The target is a serine-protein kinase from Roseivivax marinus, or possibly one domain of it. Its site is a largely helical surface with a long loop alongside, where a hydrophobic patch is bordered by charged side chains. The binder is a helical miniprotein of 87 residues.

Target sequence: MPPLDPNAAAPPEKRRTPLKLALEVAPDLTAIRDSVIELEDRLVAYGVATEAAGMSALTVAEALNNIVEHALRRHPAQGPIRVEALVRKARMRVVILDHGAPMPGLLPPAGRPLDLRVPHADLPEGGFGWFLIRALTSRLDYRRRGTENRLRFEIDLDAAAHAAPVA

Starting binder: NKASKIKKIYKILYDGSKEELFEFLREVFGGSPEYELLARNDDDEDLDEEEKEIKEEAKKEVRKEVSKMARSTRKELKELLEELEKE

Co-folded model of the target and the binder:
């Protein structure tokens, strides 16, 4: 019996264990950068196409930026943001937890389309960021329990992939 | 003040990607009913089967474009942060 080759082929994808990760993110740009780079690297290592992993990282970065701008900048001592991600098959579920100020009305901004005829600089505060998240994700949900905000959404990893790679 | 520089670099690259995406939406979806469907919730009961299909196709187009921007943005951000660390 030859020794096991550490470069042996990976197991079949249909039997792959789901990827589960959790990150604690300090509410500053350095920590956000490091966290989304780590998320992207973990997705690529798991087998997600590089462009889908990059899109996922930007989506999570946008959510974190909205949380910092809205919930934490006015309350800087509110502690870290927690990001949890679960990848099963070609779908990633993300939950982001923070202890900042609640969203007005306890809901994400309305899903009405932004007026594309105005310059980007003239868009309402925060409106484009939430539209972007809605356009990139599914099952977007927000809840407040006590002092904790919970933002949840899913990212379809297949829809963002390149055409099948050449073998 | 290294932290302040990193914050500015991240904001420039990130805001630039949002401007590029906004121009993409304007060029591709400006004046079209598909754009309004992009903002609807996935479980909106008023959407019929045709509208759900149109919405999903529009979301695929947006995700493809963001995927391309994310690759370019991440590469540029990584290079800038590496240059900053040499200072």
């Amino acid at each position: 019996m030859p020794p096991l080759d550490p470069n042996a082929a990976a197991p079949p994808e249909k039997r792959r264990t789901p990827l589960k990760l959790a990150l604690e993110v300090a509410p500053d740009l350095t920590a956000i950068r490091d966290s989304v780079i780590e998320l992207e690297d973990r997705l690529v290592a798991y087998g997600v196409a590089t462009e889908a992993a990059g899109m996922s990282a930007l989506t999570v970065a946008e959510a974190l930026n909205n949380i910092v701008e809205h919930a934490l900048r006015r309350h800087p001592a509110q502690g870290p943001i927690r990001v949890e991600a679960l990848v099963r098959k070609a779908r990633m579920r993300v939950v982001i937890l923070d202890h900042g100020a609640p969203m007005p009305g306890l809901l994400p901004p309305a899903g009405r389309p932004l007026d594309l005829r105005v310059p980007h600089a003239d868009l309402p505060e925060g409106g484009f960021g939430w539209f972007l998240i809605r356009a990139l994700t599914s099952r977007l949900d927000y809840r407040r329990r006590g002092t904790e905000n919970r933002l949840r959404f899913e990212i379809d990893l297949d829809a963002a992939a390149h055409a099948a790679p050449v073998a | 003040n290294k932290a302040s520089k990193i914050k500015k670099i991240y904001k420039i690259l990130y805001d630039g990607s949002k401007e590029e995406l906004f121009e993409f939406l304007r060029e591709v979806f400006g004046g079209s009913p598909e754009y309004e469907l992009l903002a609807r919730n996935d479980d909106d009961e008023d959407l019929d089967e045709e509208e759900k299909e149109i919405k999903e196709e529009a979301k695929k187009e947006v995700r493809k474009e963001v995927s391309k921007m994310a690759r370019s943005t991440r590469k540029e951000l990584k290079e800038l942060l590496e240059e900053l660390e040499k200072e």

None of these binders has been made or assayed, so every structure and every effect on binding is a prediction. Each variant carries one or two swaps in the binder and is compared with the baseline, the best design up to that point.

The first variant, N41H with R63L, scores far below the starting design. The binder's loop residue Asn41 hydrogen-bonds to target Arg134, while its Arg63, on helix 3, lies against target Met55 and Leu136. With both replaced, no reliable binding mode emerges, and the damage can't be assigned to either one.

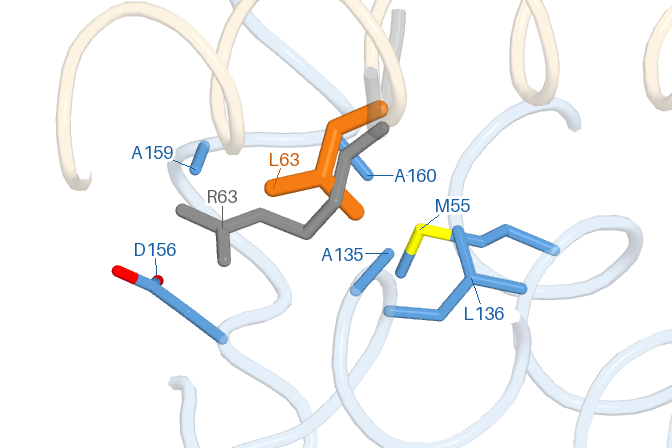
R63L near target Met55, Leu136 and Asp156, with the old side chain in gray, the new one in orange and target residues in blue. Dashes in these pictures mark polar contacts in a single prediction; the description keeps to bonds found in a majority of the models.

L25E is predicted to be very harmful. Leu25, on binder helix 1, nestles among the target's Leu116, Phe128 and Phe131. Glutamate leaves the complex poorly defined, probably because burying a carboxylate among those side chains strips away its water with no charge to compensate.

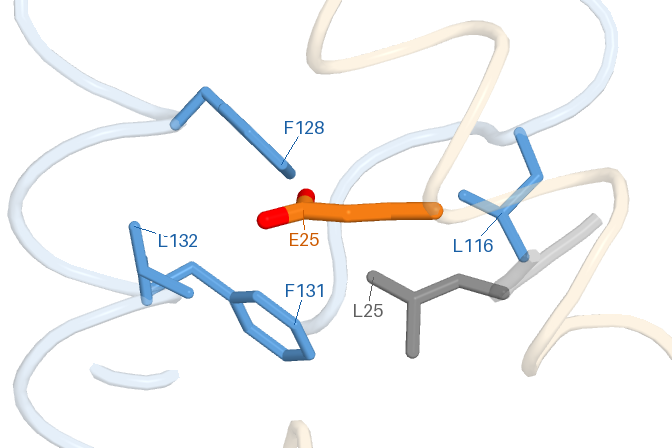
L25E overlaid on the baseline pose, with target Leu116, Phe128, Phe131 and Leu132.

K18L ranks lower than the baseline. On helix 1, the binder's Lys18 rests against target Phe128 and forms a salt bridge with target Glu62. Leucine offers hydrocarbon but no charge, and its placement is uncertain, which suggests that this position needs the ionic contact too.

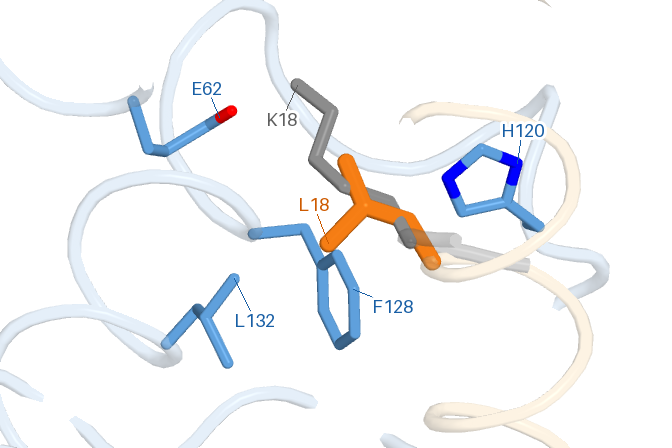
K18L among target Glu62, His120, Phe128 and Leu132.

K7D together with S67G scores above the baseline. Lys7, early in binder helix 1, leans on target Leu29, whereas aspartate hydrogen-bonds to target Thr30 and pairs with target Arg33. On helix 3, the binder gives up Ser67's packing against target Glu51, and glycine only grazes Glu51 and Met55. The new charge pair is a plausible source of the gain, though neither swap is tried alone. Both carry forward.

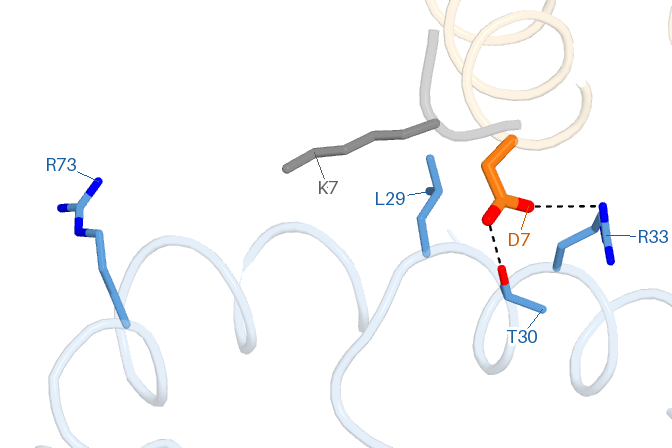
K7D beside target Leu29, Thr30 and Arg33.

With F29N and R74E, the design ranks far lower. Binder Phe29, on helix 1, only brushes target Leu116, but binder Arg74, on helix 3, forms a salt bridge with target Glu40. The variant finds no convincing pose. Setting acid against acid could explain that, as could losing a phenylalanine that may support the binder's fold.

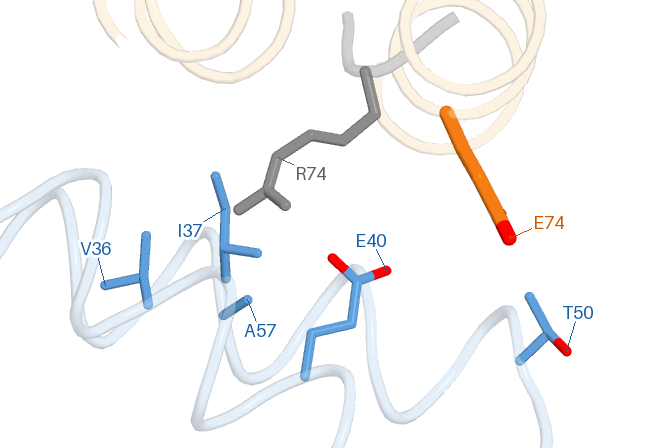
R74E near target Val36, Ile37 and Glu40.

I6K is predicted to be helpful. Ile6, on binder helix 1, hardly meets target Arg33, while lysine forms a salt bridge with target Asp34. Nearby, binder Tyr10 leaves target Leu29 to hydrogen-bond with Asp34 and pack against Ile37, and binder Asp7 loses its bridge to Arg33. A charged side chain seems to suit this polar edge, and Lys6 joins the baseline.

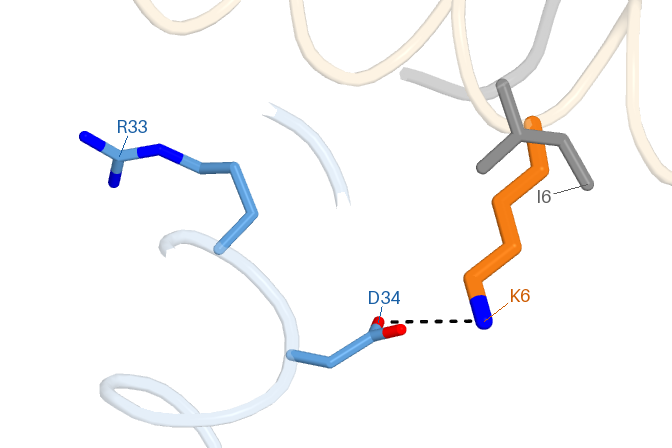
I6K with target Arg33 and Asp34.

Y35Q scores far below this baseline. Tyr35, on binder helix 2, spreads its ring across the target's Pro113, Leu114, Leu116 and Phe131 and hydrogen-bonds to the Leu114 backbone. With glutamine, no dependable pose remains. An amide can form hydrogen bonds, so the broad aromatic face is probably what is missed.

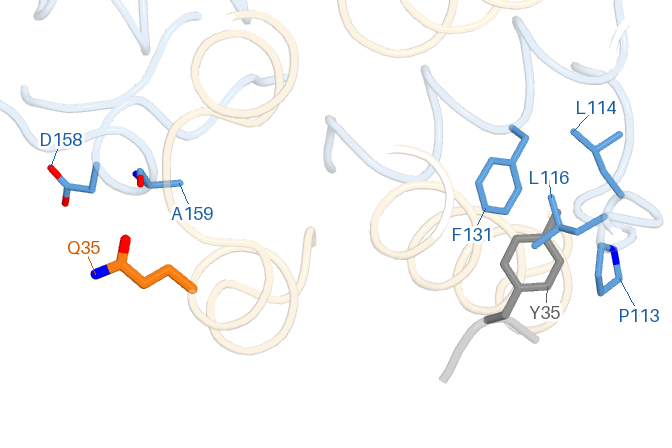
Y35Q overlaid on the baseline pose, with target Pro113, Leu114, Leu116 and Phe131.

Combining A39Y and G67E is predicted to be very harmful. Ala39, on binder helix 2, fits against target Gly111, Pro113 and Phe131, whereas tyrosine meets Arg112 and Pro113. Binder Glu67 now presses on target Glu51, Ala52 and Met55. The pose shifts and the contacts with target Asp34 disappear, as though one or both larger side chains push the binder out of place.

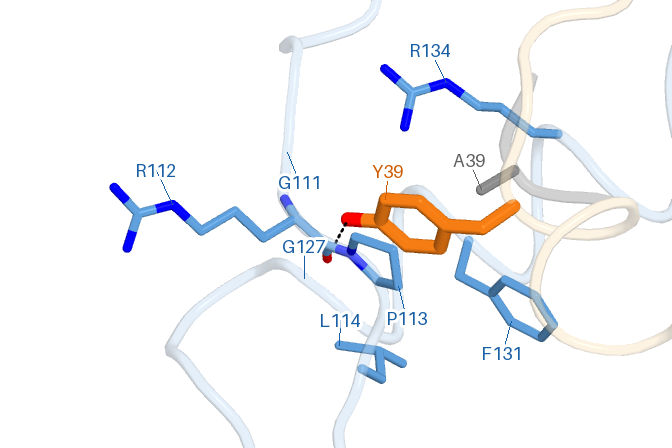
A39Y near target Gly111, Arg112, Pro113 and Phe131.

Y10D with R26V, both on helix 1, also ranks far lower. Binder Tyr10 covers target Thr30, Arg33 and Ile37 and bonds to Asp34, but aspartate holds no lasting contact. Binder Arg26 hydrogen-bonds to the backbone of target Leu116 and Val118, while valine merely packs against Leu116. Either loss could matter.

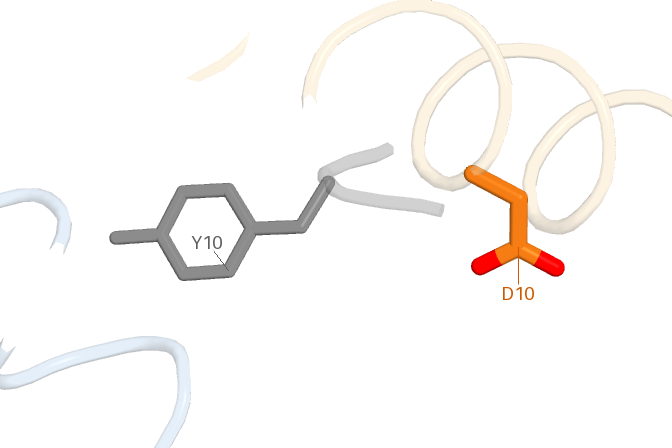
Y10D with the old binder overlaid on the new pose, where no target residue is near enough to draw.

R63H and K68I, on helix 3, together score below the baseline. Histidine keeps binder Arg63's packing against target Met55, Leu136 and Ala159, but trades a salt bridge to target Asp156 for backbone hydrogen bonds to Ala135 and Leu136. Binder position 68 just skims target Glu51 either way. The missing charge pair is a reasonable suspect, though helix 1 contacts rearrange too.

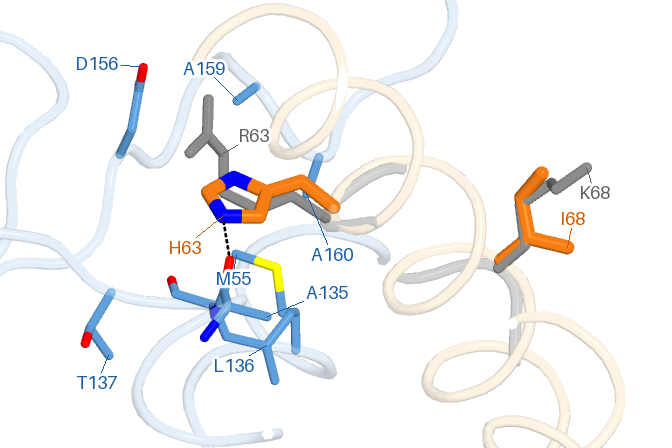
R63H and K68I, with target Met55, Ala135, Leu136 and Asp156.

A39Q plus R40K is predicted to be harmful. Glutamine keeps binder Ala39's contacts with target Pro113 and Phe131, loses Gly111 and adds a hydrogen bond to the Leu114 backbone. In the binder's loop, Arg40's faint touch on target Gly111 vanishes with lysine. The local contacts don't clearly explain the drop, but this is the second setback involving a larger residue at 39.

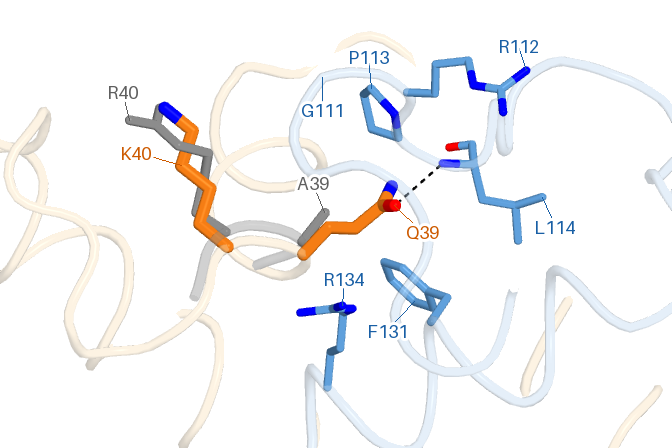
A39Q and R40K beside target Gly111, Pro113, Leu114 and Phe131.

The variant carrying F22H and R74L ranks far lower. Phe22, on binder helix 1, fills a pocket formed by the target's Leu116, Pro119, His120, Leu123 and Phe128, and binder Arg74 here packs on target Glu40 and pairs with Asp41. No clear binding mode survives. Histidine may be too polar for the pocket, and leucine cannot complement the acids.

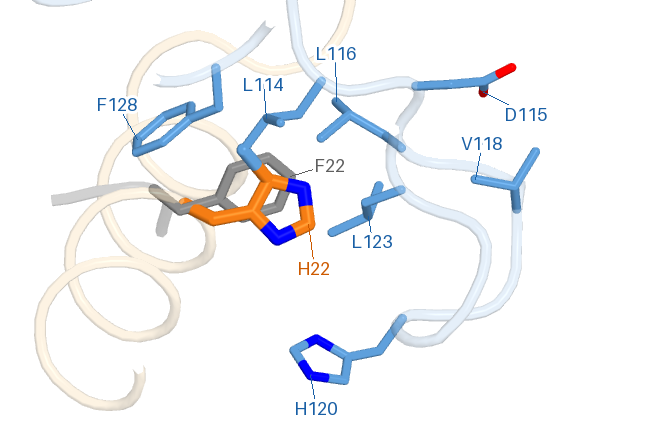
F22H among target Leu116, His120, Leu123 and Phe128.

Y14L with F22Q likewise scores far below the baseline, with no trustworthy pose. On helix 1, the binder loses the Tyr14 ring that lies against target Arg33, and its Phe22 again turns polar. Two large drops with different partner swaps point toward Phe22, without isolating it.

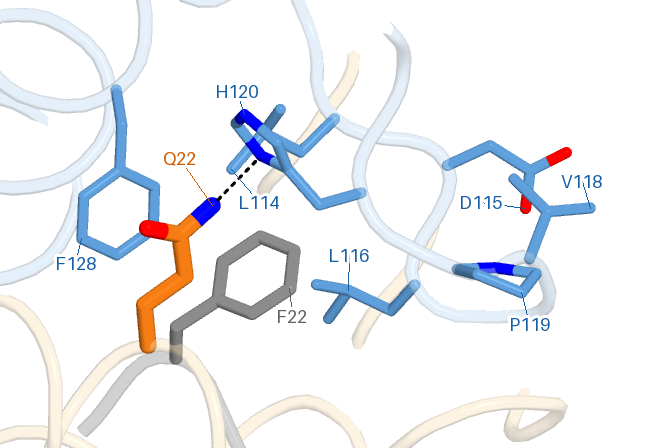
F22Q near target Leu116, Pro119, His120 and Phe128.

D42S and K59S are predicted to be harmless together, ranking about level with the baseline. In the binder's loop, Ser42 keeps the aspartate's contact with target Ser138 and adds a hydrogen bond to the Arg139 backbone. On helix 3, Lys59 packs against target Ala135 and bonds to the Thr137 backbone, while serine bonds to the Ala135 backbone instead. These positions seem tolerant of small polar residues, but the swaps aren't kept.

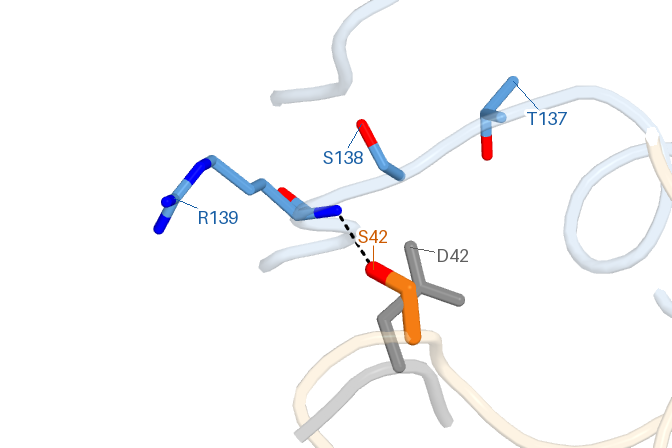
D42S with target Thr137, Ser138 and Arg139.

L38E paired with G67A ranks far lower, leaving the pose unresolved. Leu38, on binder helix 2, packs against target Phe131, and binder Gly67 is barely in contact with target Glu51 and Met55. A charge on the hydrophobic patch is the likelier culprit, although crowding at 67 can't be excluded.

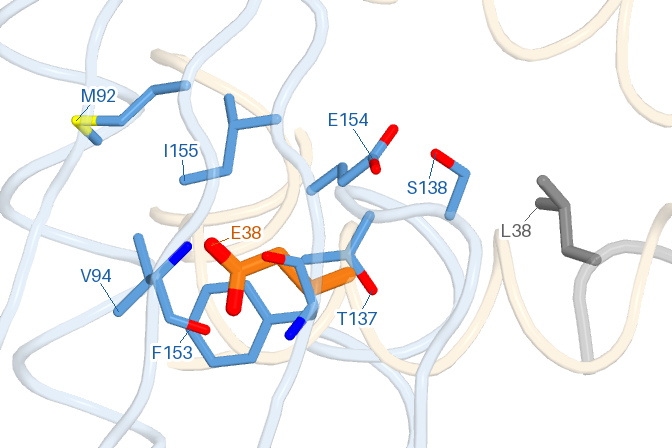
L38E overlaid on the baseline pose, with target Thr137, Ser138, Phe153 and Ile155.

Y14F and K18R together score below the baseline. The binder's ring at 14 moves from target Arg33 to Ala61 and Glu62. Binder Arg18 preserves the salt bridge to target Glu62 and the contact with Phe128, but no longer reaches His120. Conservative as both swaps are, helix 1 appears to settle differently, also losing its contacts with target Asp34.

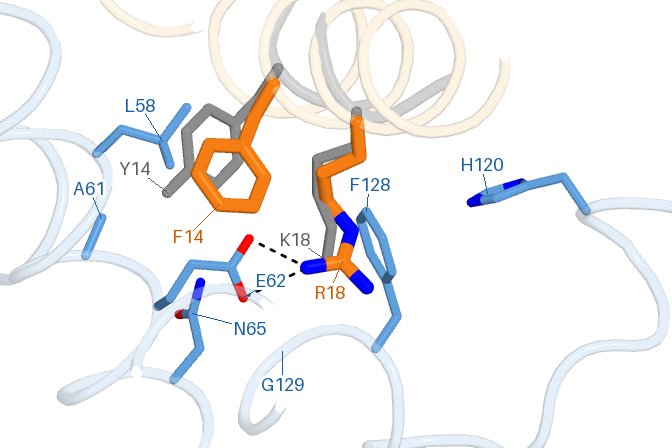
K18R and Y14F near target Ala61, Glu62, His120 and Phe128.

K18R with L25P is predicted to be very harmful, and the binder has no well-defined placement. Arginine at 18 could still pair with target Glu62 in the previous variant, so suspicion falls on the proline. It removes the binder leucine lying against target Phe128 and Phe131 and probably distorts helix 1.

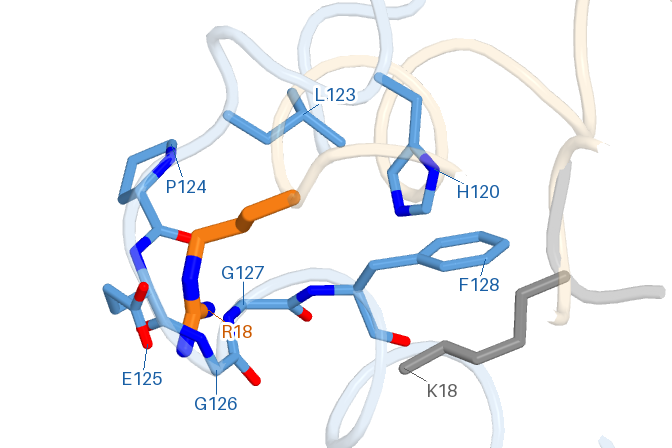
K18R overlaid on the baseline pose, with target His120, Leu123 and Phe128.

S17L with R71K ranks higher than the baseline. On binder helix 1, Ser17 has no persistent contact, and leucine just reaches target Leu58. On helix 3, lysine retains Arg71's salt bridge to target Glu51 and adds packing against Thr50. The binder's Lys6 and Tyr10 let go of target Asp34, so those contacts seem dispensable, while its Ala3 backbone gains a hydrogen bond to target Arg33. These modest changes don't reveal which swap is responsible. Both are kept.

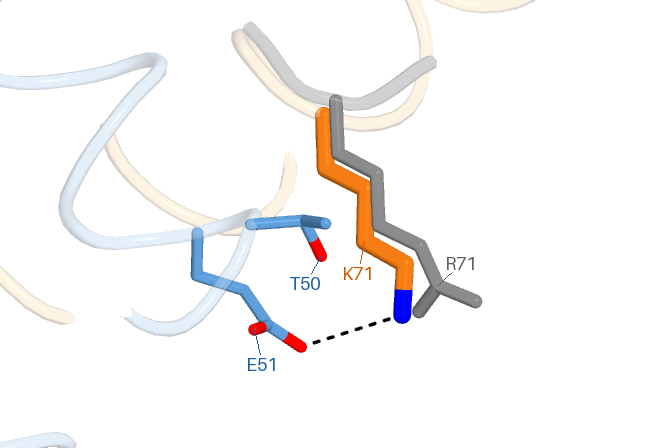
R71K with target Thr50 and Glu51.

That variant is the best of the run. With I6K, K7D, S17L, S67G and R71K, it scores far above the starting design, and its interface is predicted with confidence.

Final binder: NKASKKDKIYKILYDGLKEELFEFLREVFGGSPEYELLARNDDDEDLDEEEKEIKEEAKKEVRKEVGKMAKSTRKELKELLEELEKE

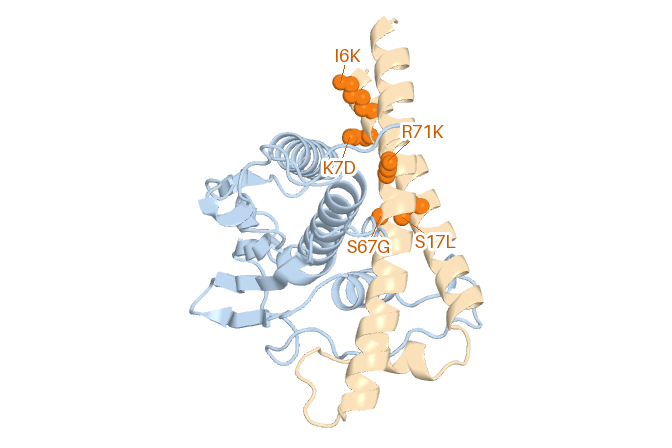
The final complex, with the target in pale blue, the binder in pale orange and the side chains that differ from the start as orange spheres.

The predictions favor a binder that covers the target's Leu116, Phe128 and Phe131 with hydrophobic side chains. The clearest cases are the binder's Leu25 and the aromatic Tyr35, with Phe22 and Leu38 supported by paired swaps. Around that core they favor complementary charge, most directly binder Lys18 against target Glu62. With less certainty, they also favor Asp7 against target Arg33, Arg63 against Asp156, Lys71 against Glu51, and Arg74 against Glu40 and Asp41. Lysine is preferred to isoleucine at binder position 6, and Tyr10 and the backbone-binding Arg26 look worth keeping. Binder positions 39 and 67 appear best left small, while 42 and 59 accept serine. The changes to avoid are charged or polar replacements in the hydrophobic core, proline within helix 1, and the loss of basic side chains that face the target's acids.